# Stepwise edits to a minibinder against ribosome-binding factor A

The target is ribosome-binding factor A from an unclassified Helicobacter.

Target sequence: MQKNEIIKQKQEAFLQESLSLALASLSDIRINSLTITKVEVSRGKQDVKIYLDKLGIDNEREVLDALKRARNILKEYILNVTGWYAPPKLNFIIDDGLEAQNRLDEIFKQIHKDEKKD

Starting binder sequence: SFRRDLRYARLVARWLREHPDRQEFAGGLIENLQANADALEDPDEARELREAVREARRVYEEARQ

Predicted starting complex, target first:
Amino acid sequence: MQKNEIIKQKQEAFLQESLSLALASLSDIRINSLTITKVEVSRGKQDVKIYLDKLGIDNEREVLDALKRARNILKEYILNVTGWYAPPKLNFIIDDGLEAQNRLDEIFKQIHKDEKKD
Amino acid sequence: SFRRDLRYARLVARWLREHPDRQEFAGGLIENLQANADALEDPDEARELREAVREARRVYEEARQ
């Protein structure tokens, strides 16, 4: 894996954590309990794709509309935690079932690996 | 849910210890988690979550100094 790809993957993991905390900090109950399963950052940092676990979403349209209303707040969080020059475009994607679970399993493995004690 | 909130209380505490200068979400998150702890009906779960939130708030206040 090239150095640029390692830096990109670290940035994506960092954003997954920071955006998860940012969503959980909001007062809007339609979106403050969502689980982010993956974050992808485009080359050039113009677009950020935020993948959401379908498990726990009852009304997809309502959730996506609420996220649209929160976009500016989330863009501000991204600028504050990354130091990026300009806010990226945010794209919210709802993961279905098995793919979402596989990504969550990988995230839990990474967290346990970093904090695990024998 | 209780397990998610407990995980997030511990995560925000860890985040603040590792990134004390990047605390913009922490106040709102801690308040949301406190409210969720206060709404829990299971007294053992409520106590456990409150303890985790208290630790997160302690770390948050230290990071602001």

All structures and outcomes here are computed rather than measured, and real binding may differ.

## Step 1. W15H and E24V

Binder W15, in helix 1, lies against target F14, E17, S18 and L21, while binder E24, in the following loop, touches target Y77 and N80. Together, W15H and E24V are predicted to be harmless but bring no gain, so the starting design stays. The histidine loses target S18 but hydrogen-bonds to target E17, which may offset its smaller surface. The valine keeps both of the glutamate's partners.

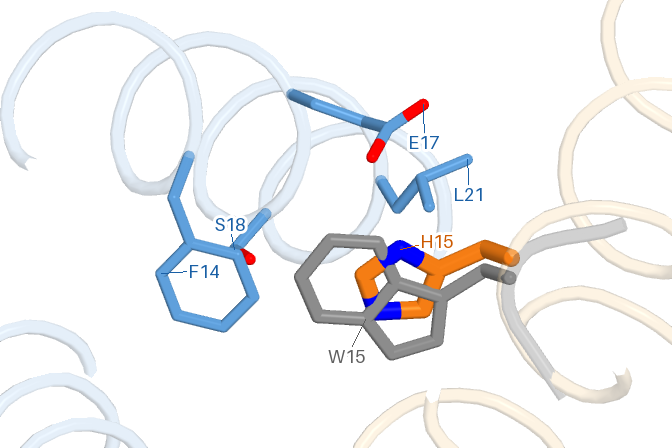
W15H beside target F14, E17, S18 and L21, with the old side chain gray, the new one orange and target residues blue. In every panel, a dashed line is a polar contact in that particular model; the text follows the consensus of the predictions, so the two can differ.

## Step 2. R22K and E24Y

R22K replaces a loop arginine that touches target F14 and V81 and hydrogen-bonds to the latter's backbone, and E24Y replaces the glutamate beside target Y77 and N80. Predicted binding is stronger, and both edits are carried forward. The lysine keeps the packing without the hydrogen bond, the tyrosine rests on target Y77, and binder W15 now reaches target V81. Added nonpolar contact may outweigh the lost bond.

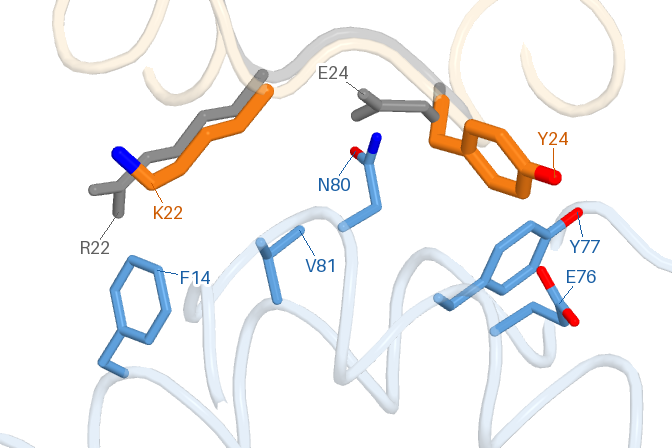
R22K and E24Y with target F14, E76, Y77, N80 and V81.

## Step 3. L11G, W15F, Y24P and L29R

L11G, W15F and L29R alter three helical residues that converge on target L21, and Y24P removes the loop tyrosine from target Y77. The calculation strongly disfavors the set, which is dropped. No reliable binding arrangement emerges. Glycine may destabilize helix 1 and arginine may bring charge into a nonpolar patch, but the effects cannot be separated.

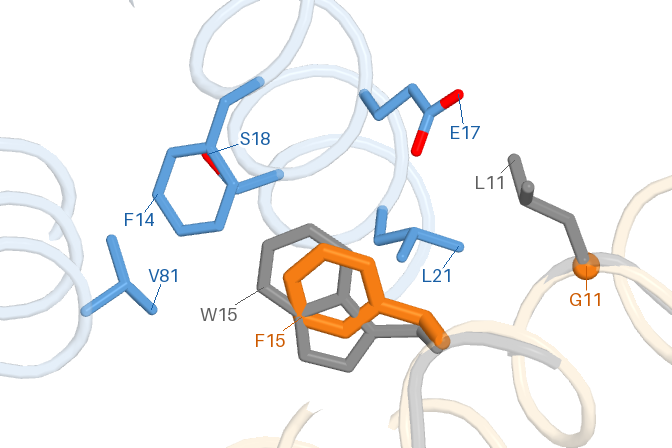
W15F and L11G overlaid on the earlier pose, with target F14, E17, S18, L21 and V81.

## Step 4. V12L, Q23F and G28P

V12L in helix 1, Q23F in the loop and G28P in helix 2 replace residues that only graze target L21, N80 and S25, respectively. The predicted effect is positive, and this becomes the best design so far. The leucine now packs against target L21 and the proline against target S25, while the phenylalanine has no consistent partner. The two helical edits plausibly fill gaps left by smaller residues.

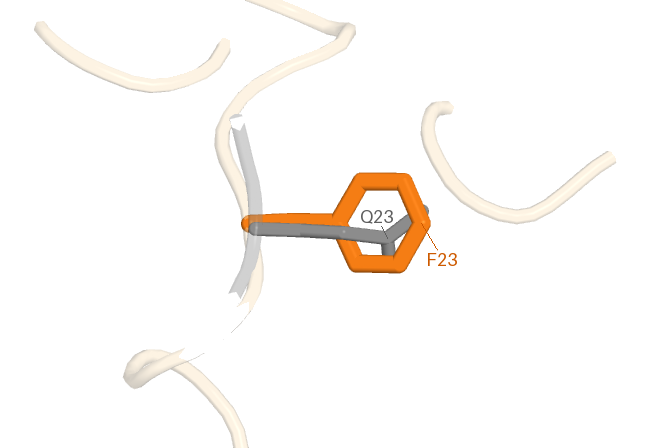
Q23F, with no target residue near enough to draw.

## Step 5. R4I, L11I and L12Y

In helix 1, R4I removes an arginine that touches target S33 and hydrogen-bonds to the backbone of target N32. L11I and L12Y replace leucines on target L21, the first also touching target E17. Predicted binding is much weaker, and the edits are discarded. The binder's placement becomes uncertain, perhaps because tyrosine crowds the interface and β-branched isoleucines suit the helix less well.

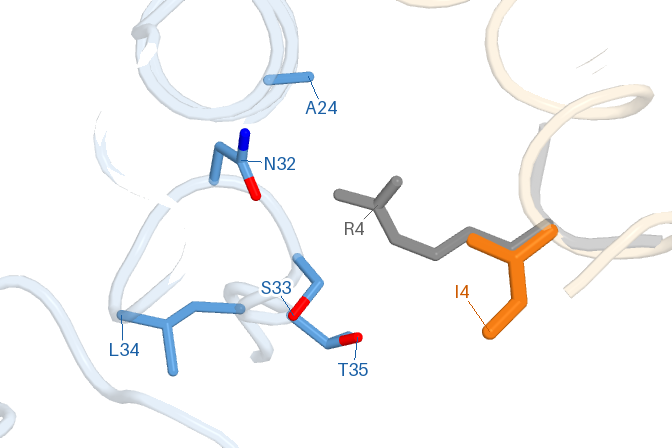
R4I superimposed on the earlier pose, with target A24, N32, S33, L34 and T35.

## Step 6. F25H and N32Q

In helix 2, binder F25 sits among target S18, L21, A22 and Y77, and binder N32 hydrogen-bonds to the backbone of target A24, S25 and L26. The combination of F25H and N32Q is predicted to be very harmful and is not kept. The modelled complex is too uncertain to assign contacts. Histidine probably suits the largely nonpolar site poorly, and glutamine's extra methylene may misalign the amide.

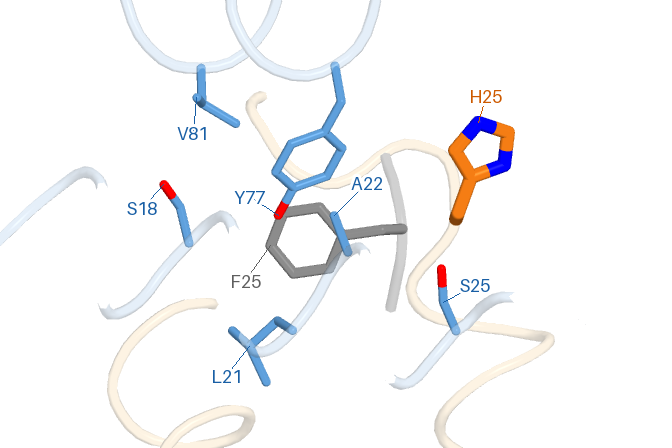
F25H among target S18, L21, A22, S25, Y77 and V81.

## Step 7. K22R and Y24V

K22R and Y24V revisit the loop, where the lysine touches target F14 and V81 and the tyrosine now leans on target N80. The modelled interaction gets much stronger, and both edits are adopted. The valine packs against target Y77 and N80, and its backbone hydrogen-bonds to the latter. The arginine only brushes the target, while binder F23 settles onto target F14.

Helix 1 also adjusts: binder R7 replaces R14 in the salt bridge to target E17, binder Y8 replaces L11 on target L21, and binder R4 loses its hydrogen bond. A better-seated loop is a likely explanation. Valine brings no gain as part of step 1, so any benefit may depend on neighbors such as binder F23.

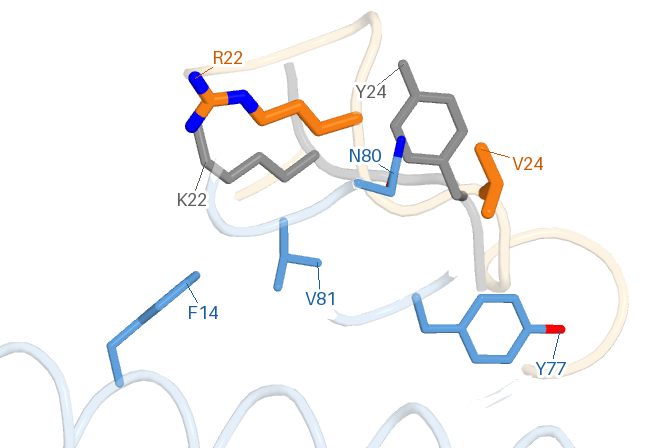
Y24V and K22R with target F14, Y77, N80 and V81.

## Step 8. R22T, P28Q and N32W

R22T changes the lightly engaged loop arginine, P28Q the proline on target S25, and N32W the asparagine bonded to the backbone of target A24, S25 and L26. The predicted effect is strongly negative, leaving the best design so far unchanged. No dependable pose is found. Tryptophan cannot reproduce the small amide's hydrogen bonding, which makes it the likeliest cause.

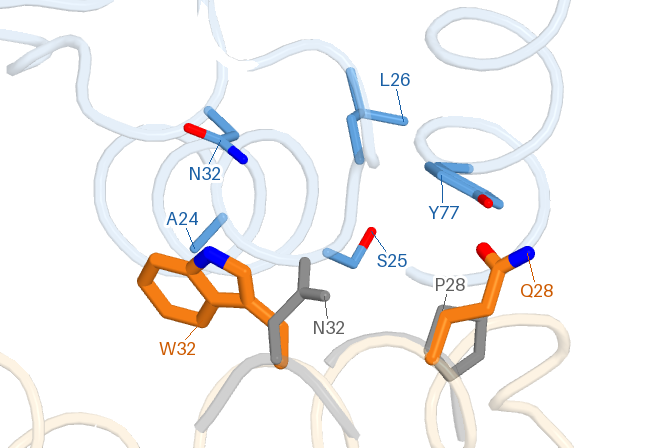
N32W and P28Q overlaid on the earlier pose, with target A24, S25, L26, N32 and Y77.

## Step 9. R22H, P28Y and L29Y

R22H replaces the arginine near target N80 and V81, P28Y the proline on target S25, and L29Y the leucine against target L21, A24 and S25. This set is heavily disfavored by the calculation and is dropped. The binder cannot be placed with confidence, possibly because adjacent tyrosines are too bulky where helix 2 meets the target.

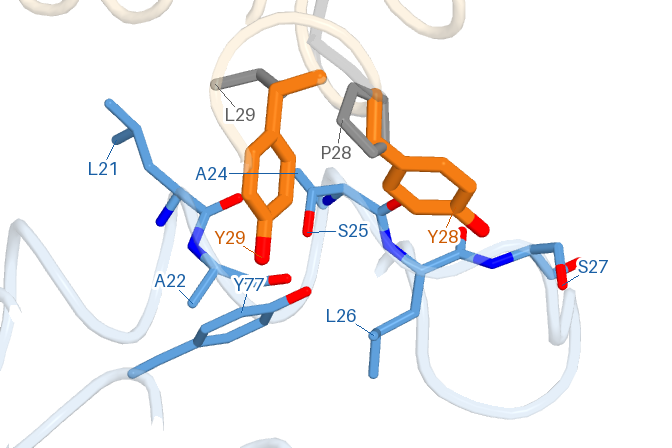
L29Y and P28Y laid onto the earlier pose, with target residues including L21, A24 and S25.

## Step 10. R22K and Y60W

R22K shortens the side chain grazing target N80 and V81, and Y60W enlarges a helix 3 residue with no regular target contact. Predicted binding is far weaker, and neither edit is retained. The lysine touches target V81 and hydrogen-bonds to its backbone, while the tryptophan stays off the interface. Binder F23 leaves target F14, and the helix 1 shifts of step 7 reverse. Since lysine is acceptable in step 2, the tryptophan may act indirectly through the fold, though the contacts do not settle this.

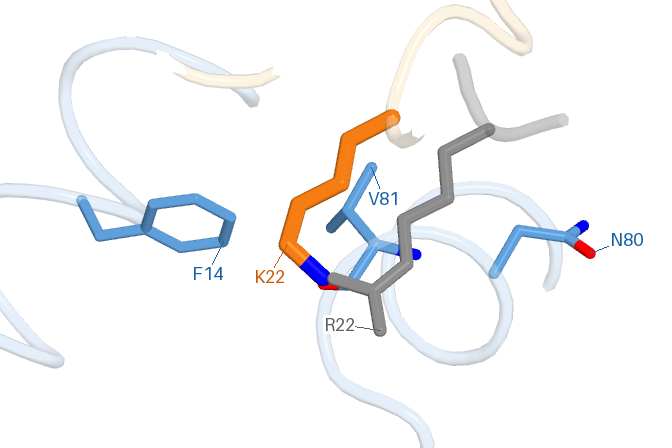
R22K with target F14, N80 and V81.

## Step 11. R22K, F23H and P28V

F23H replaces the ring lying on target F14 and V81, together with R22K beside it and P28V opposite target S25. The modelled interaction gets much weaker, and the edits are set aside. The histidine makes no stable contact, and binder V24 loses its backbone bond to target N80. The lysine touches target F14 and V81, and the new valine keeps target S25. A more polar ring probably anchors the loop less well.

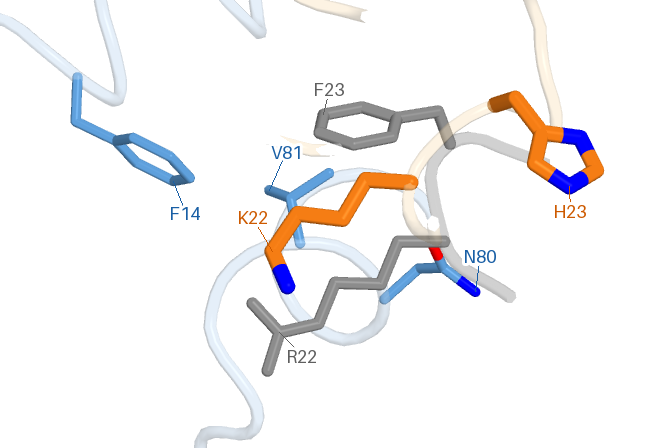
R22K and F23H with target F14, N80 and V81.

## Step 12. D21A and F25L

D21A removes a loop aspartate that skims target N80, and F25L shrinks the residue surrounded by target L21, A22, S25, Y77 and V81. The pair is predicted to be very harmful and is discarded. The alanine has no lasting contact, the leucine misses target L21 and V81, and binder F23 loses target F14 and its bond to target N80. Leucine may underfill the site, or the aspartate may help shape the loop.

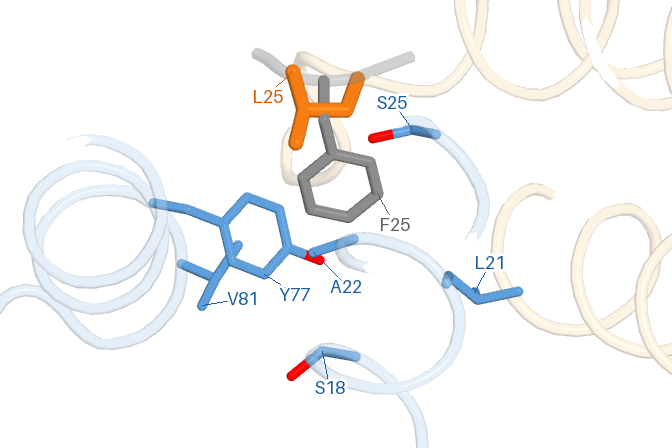
F25L among target S18, L21, A22, S25, Y77 and V81.

## Step 13. W15L, R22G and P28N

W15L removes the large ring spanning target F14, E17, S18 and L21, R22G deletes the side chain near target N80 and V81, and P28N replaces the proline on target S25. Predicted binding is essentially unchanged, so the best design so far stands. The leucine and glycine make only glancing contact, and the asparagine keeps target S25. Binder L11 and L12 close onto target L21, perhaps compensating for the tryptophan.

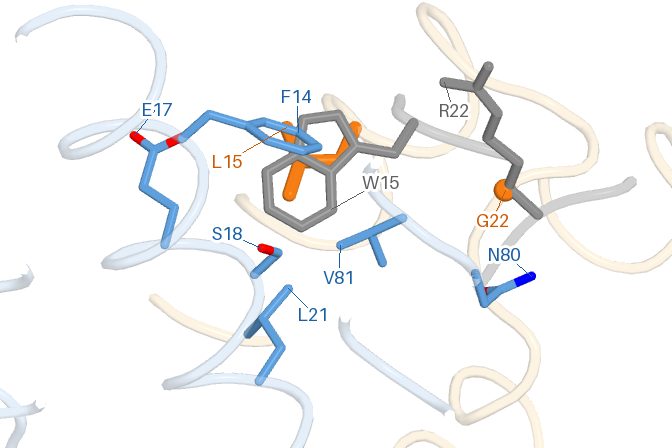
W15L and R22G with target F14, E17, S18, L21, N80 and V81.

## Step 14. W15L, R22K, P28Q and E62A

W15L, R22K and P28Q alter the same residues, facing target F14, V81 and S25, respectively, while E62A changes a helix 3 glutamate off the interface. The calculation favors this combination, and all four edits are carried forward. The leucine again touches lightly, the glutamine rests on target S25, and the lysine packs against target V81 and bonds to its backbone. Binder L11 and L12 engage target L21, and binder R14 takes over from R7 at target E17. The lysine's bond may contribute in this setting, as may helix-friendly glutamine and alanine, but no edit is isolated.

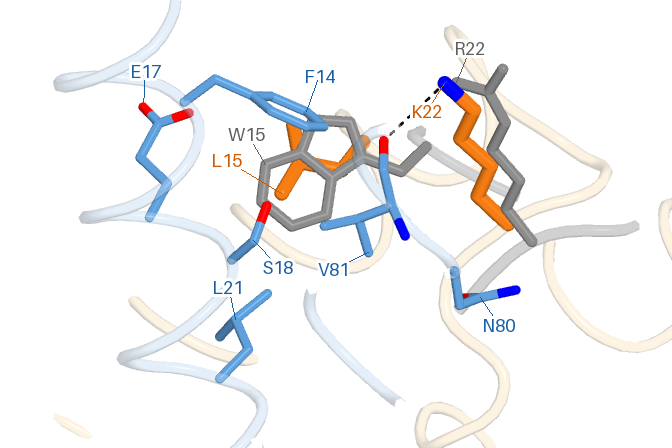
W15L and R22K with target F14, E17, S18, L21, N80 and V81.

## Step 15. L12P and V24A

L12P replaces a leucine on target L21, and V24A trims the valine against target Y77 and N80. The predicted effect is sharply negative, and both are dropped. No trustworthy complex results. Proline probably disrupts helix 1, and alanine offers less surface for packing the loop.

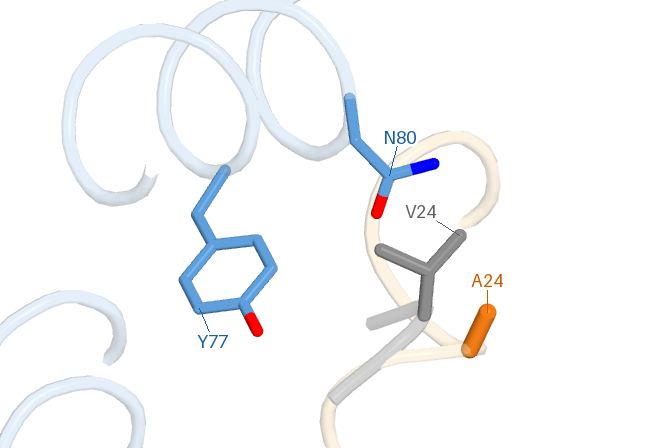
V24A overlaid on the earlier pose, with target Y77 and N80.

## Step 16. R14A and L29P

R14A removes the arginine paired with target E17, and L29P replaces the leucine on target L21, A24 and S25. Predicted binding is much weaker, so the edits are not kept. The binder's position is unresolved. Step 7 gains despite losing this arginine's salt bridge, albeit with a substitute, so suspicion falls more on proline, which sacrifices packing and may distort helix 2.

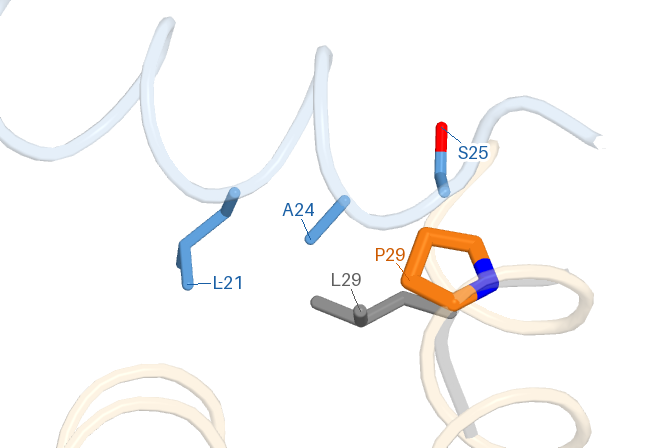
L29P superimposed on the earlier pose, with target L21, A24 and S25.

## Step 17. K22V and F25E

K22V replaces the lysine bonded to the backbone of target V81, and F25E the ring among target L21, A22, S25 and Y77. The calculation strongly disfavors the pair, which is discarded. New contacts cannot be read reliably. Burying a carboxylate among nonpolar groups is probably costly, and valine's side chain cannot hydrogen-bond.

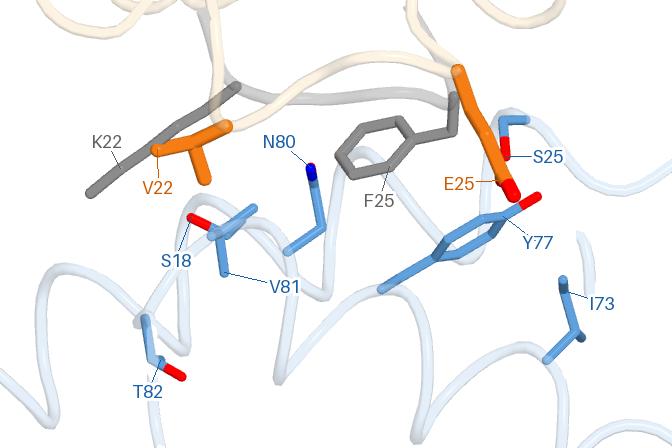
F25E and K22V laid onto the earlier pose, with target residues including S25, Y77, N80 and V81.

## Step 18. L12R and L29F

L12R and L29F replace two leucines that meet at target L21, the second also touching target A24 and S25. The modelled interaction gets far weaker, and neither edit is adopted. No convincing pose remains. Arginine likely brings charge into the nonpolar cluster, while phenylalanine may not fit the leucine's space.

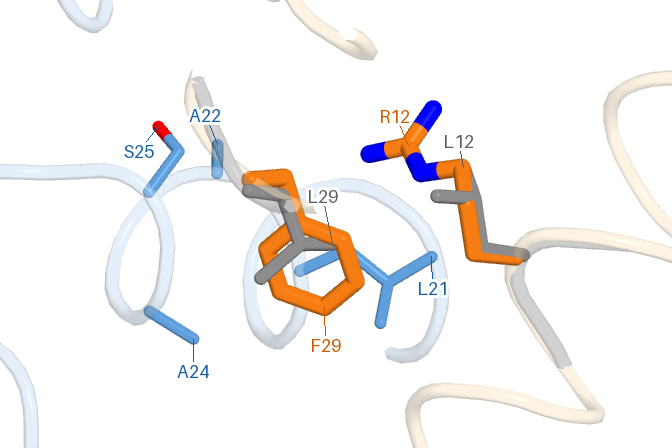
L29F and L12R overlaid on the earlier pose, with target L21, A22, A24 and S25.

## The final design

The best design overall comes from step 14, with predicted binding far stronger than at the start and a confidently modelled interface. Its net edits are V12L, W15L, R22K, Q23F, E24V, G28Q and E62A.

Final binder sequence: SFRRDLRYARLLARLLREHPDKFVFAGQLIENLQANADALEDPDEARELREAVREARRVYEAARQ

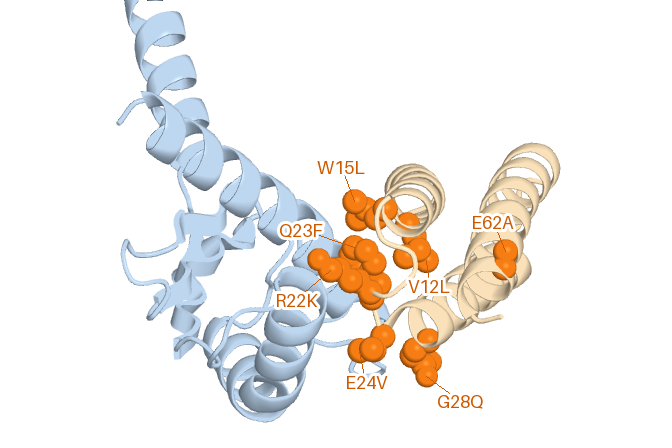
The final complex, with the target pale blue, the binder pale orange and side chains that differ from the start as orange spheres.

## What the target wants from a binder

The predictions favor a closely fitted nonpolar surface flanked by hydrogen bonds, although every step combines edits and single-position preferences are inferred. Binder Y8, L11, L12, F25 and L29 surround target L21. Leucine is favored at binder positions 11, 12 and 29, and phenylalanine at 25, where it also reaches target Y77.

In the loop, the favored pairing is binder F23 against target F14 and V81 with compact binder V24 against target Y77, both backbones bonding to target N80. Binder N32 supplies a short amide to the backbone of target A24, S25 and L26, and a helix 1 arginine pairs with target E17. Binder positions 15, 22 and 28 accept varied side chains, depending on their neighbors.

The predictions disfavor combinations that put charge or extra aromatic bulk at binder positions 12 or 29, or proline at either, though proline is tolerated at 28. They also argue against a smaller or polar residue at binder position 25, histidine at 23, and a longer or bulkier replacement for the asparagine at 32.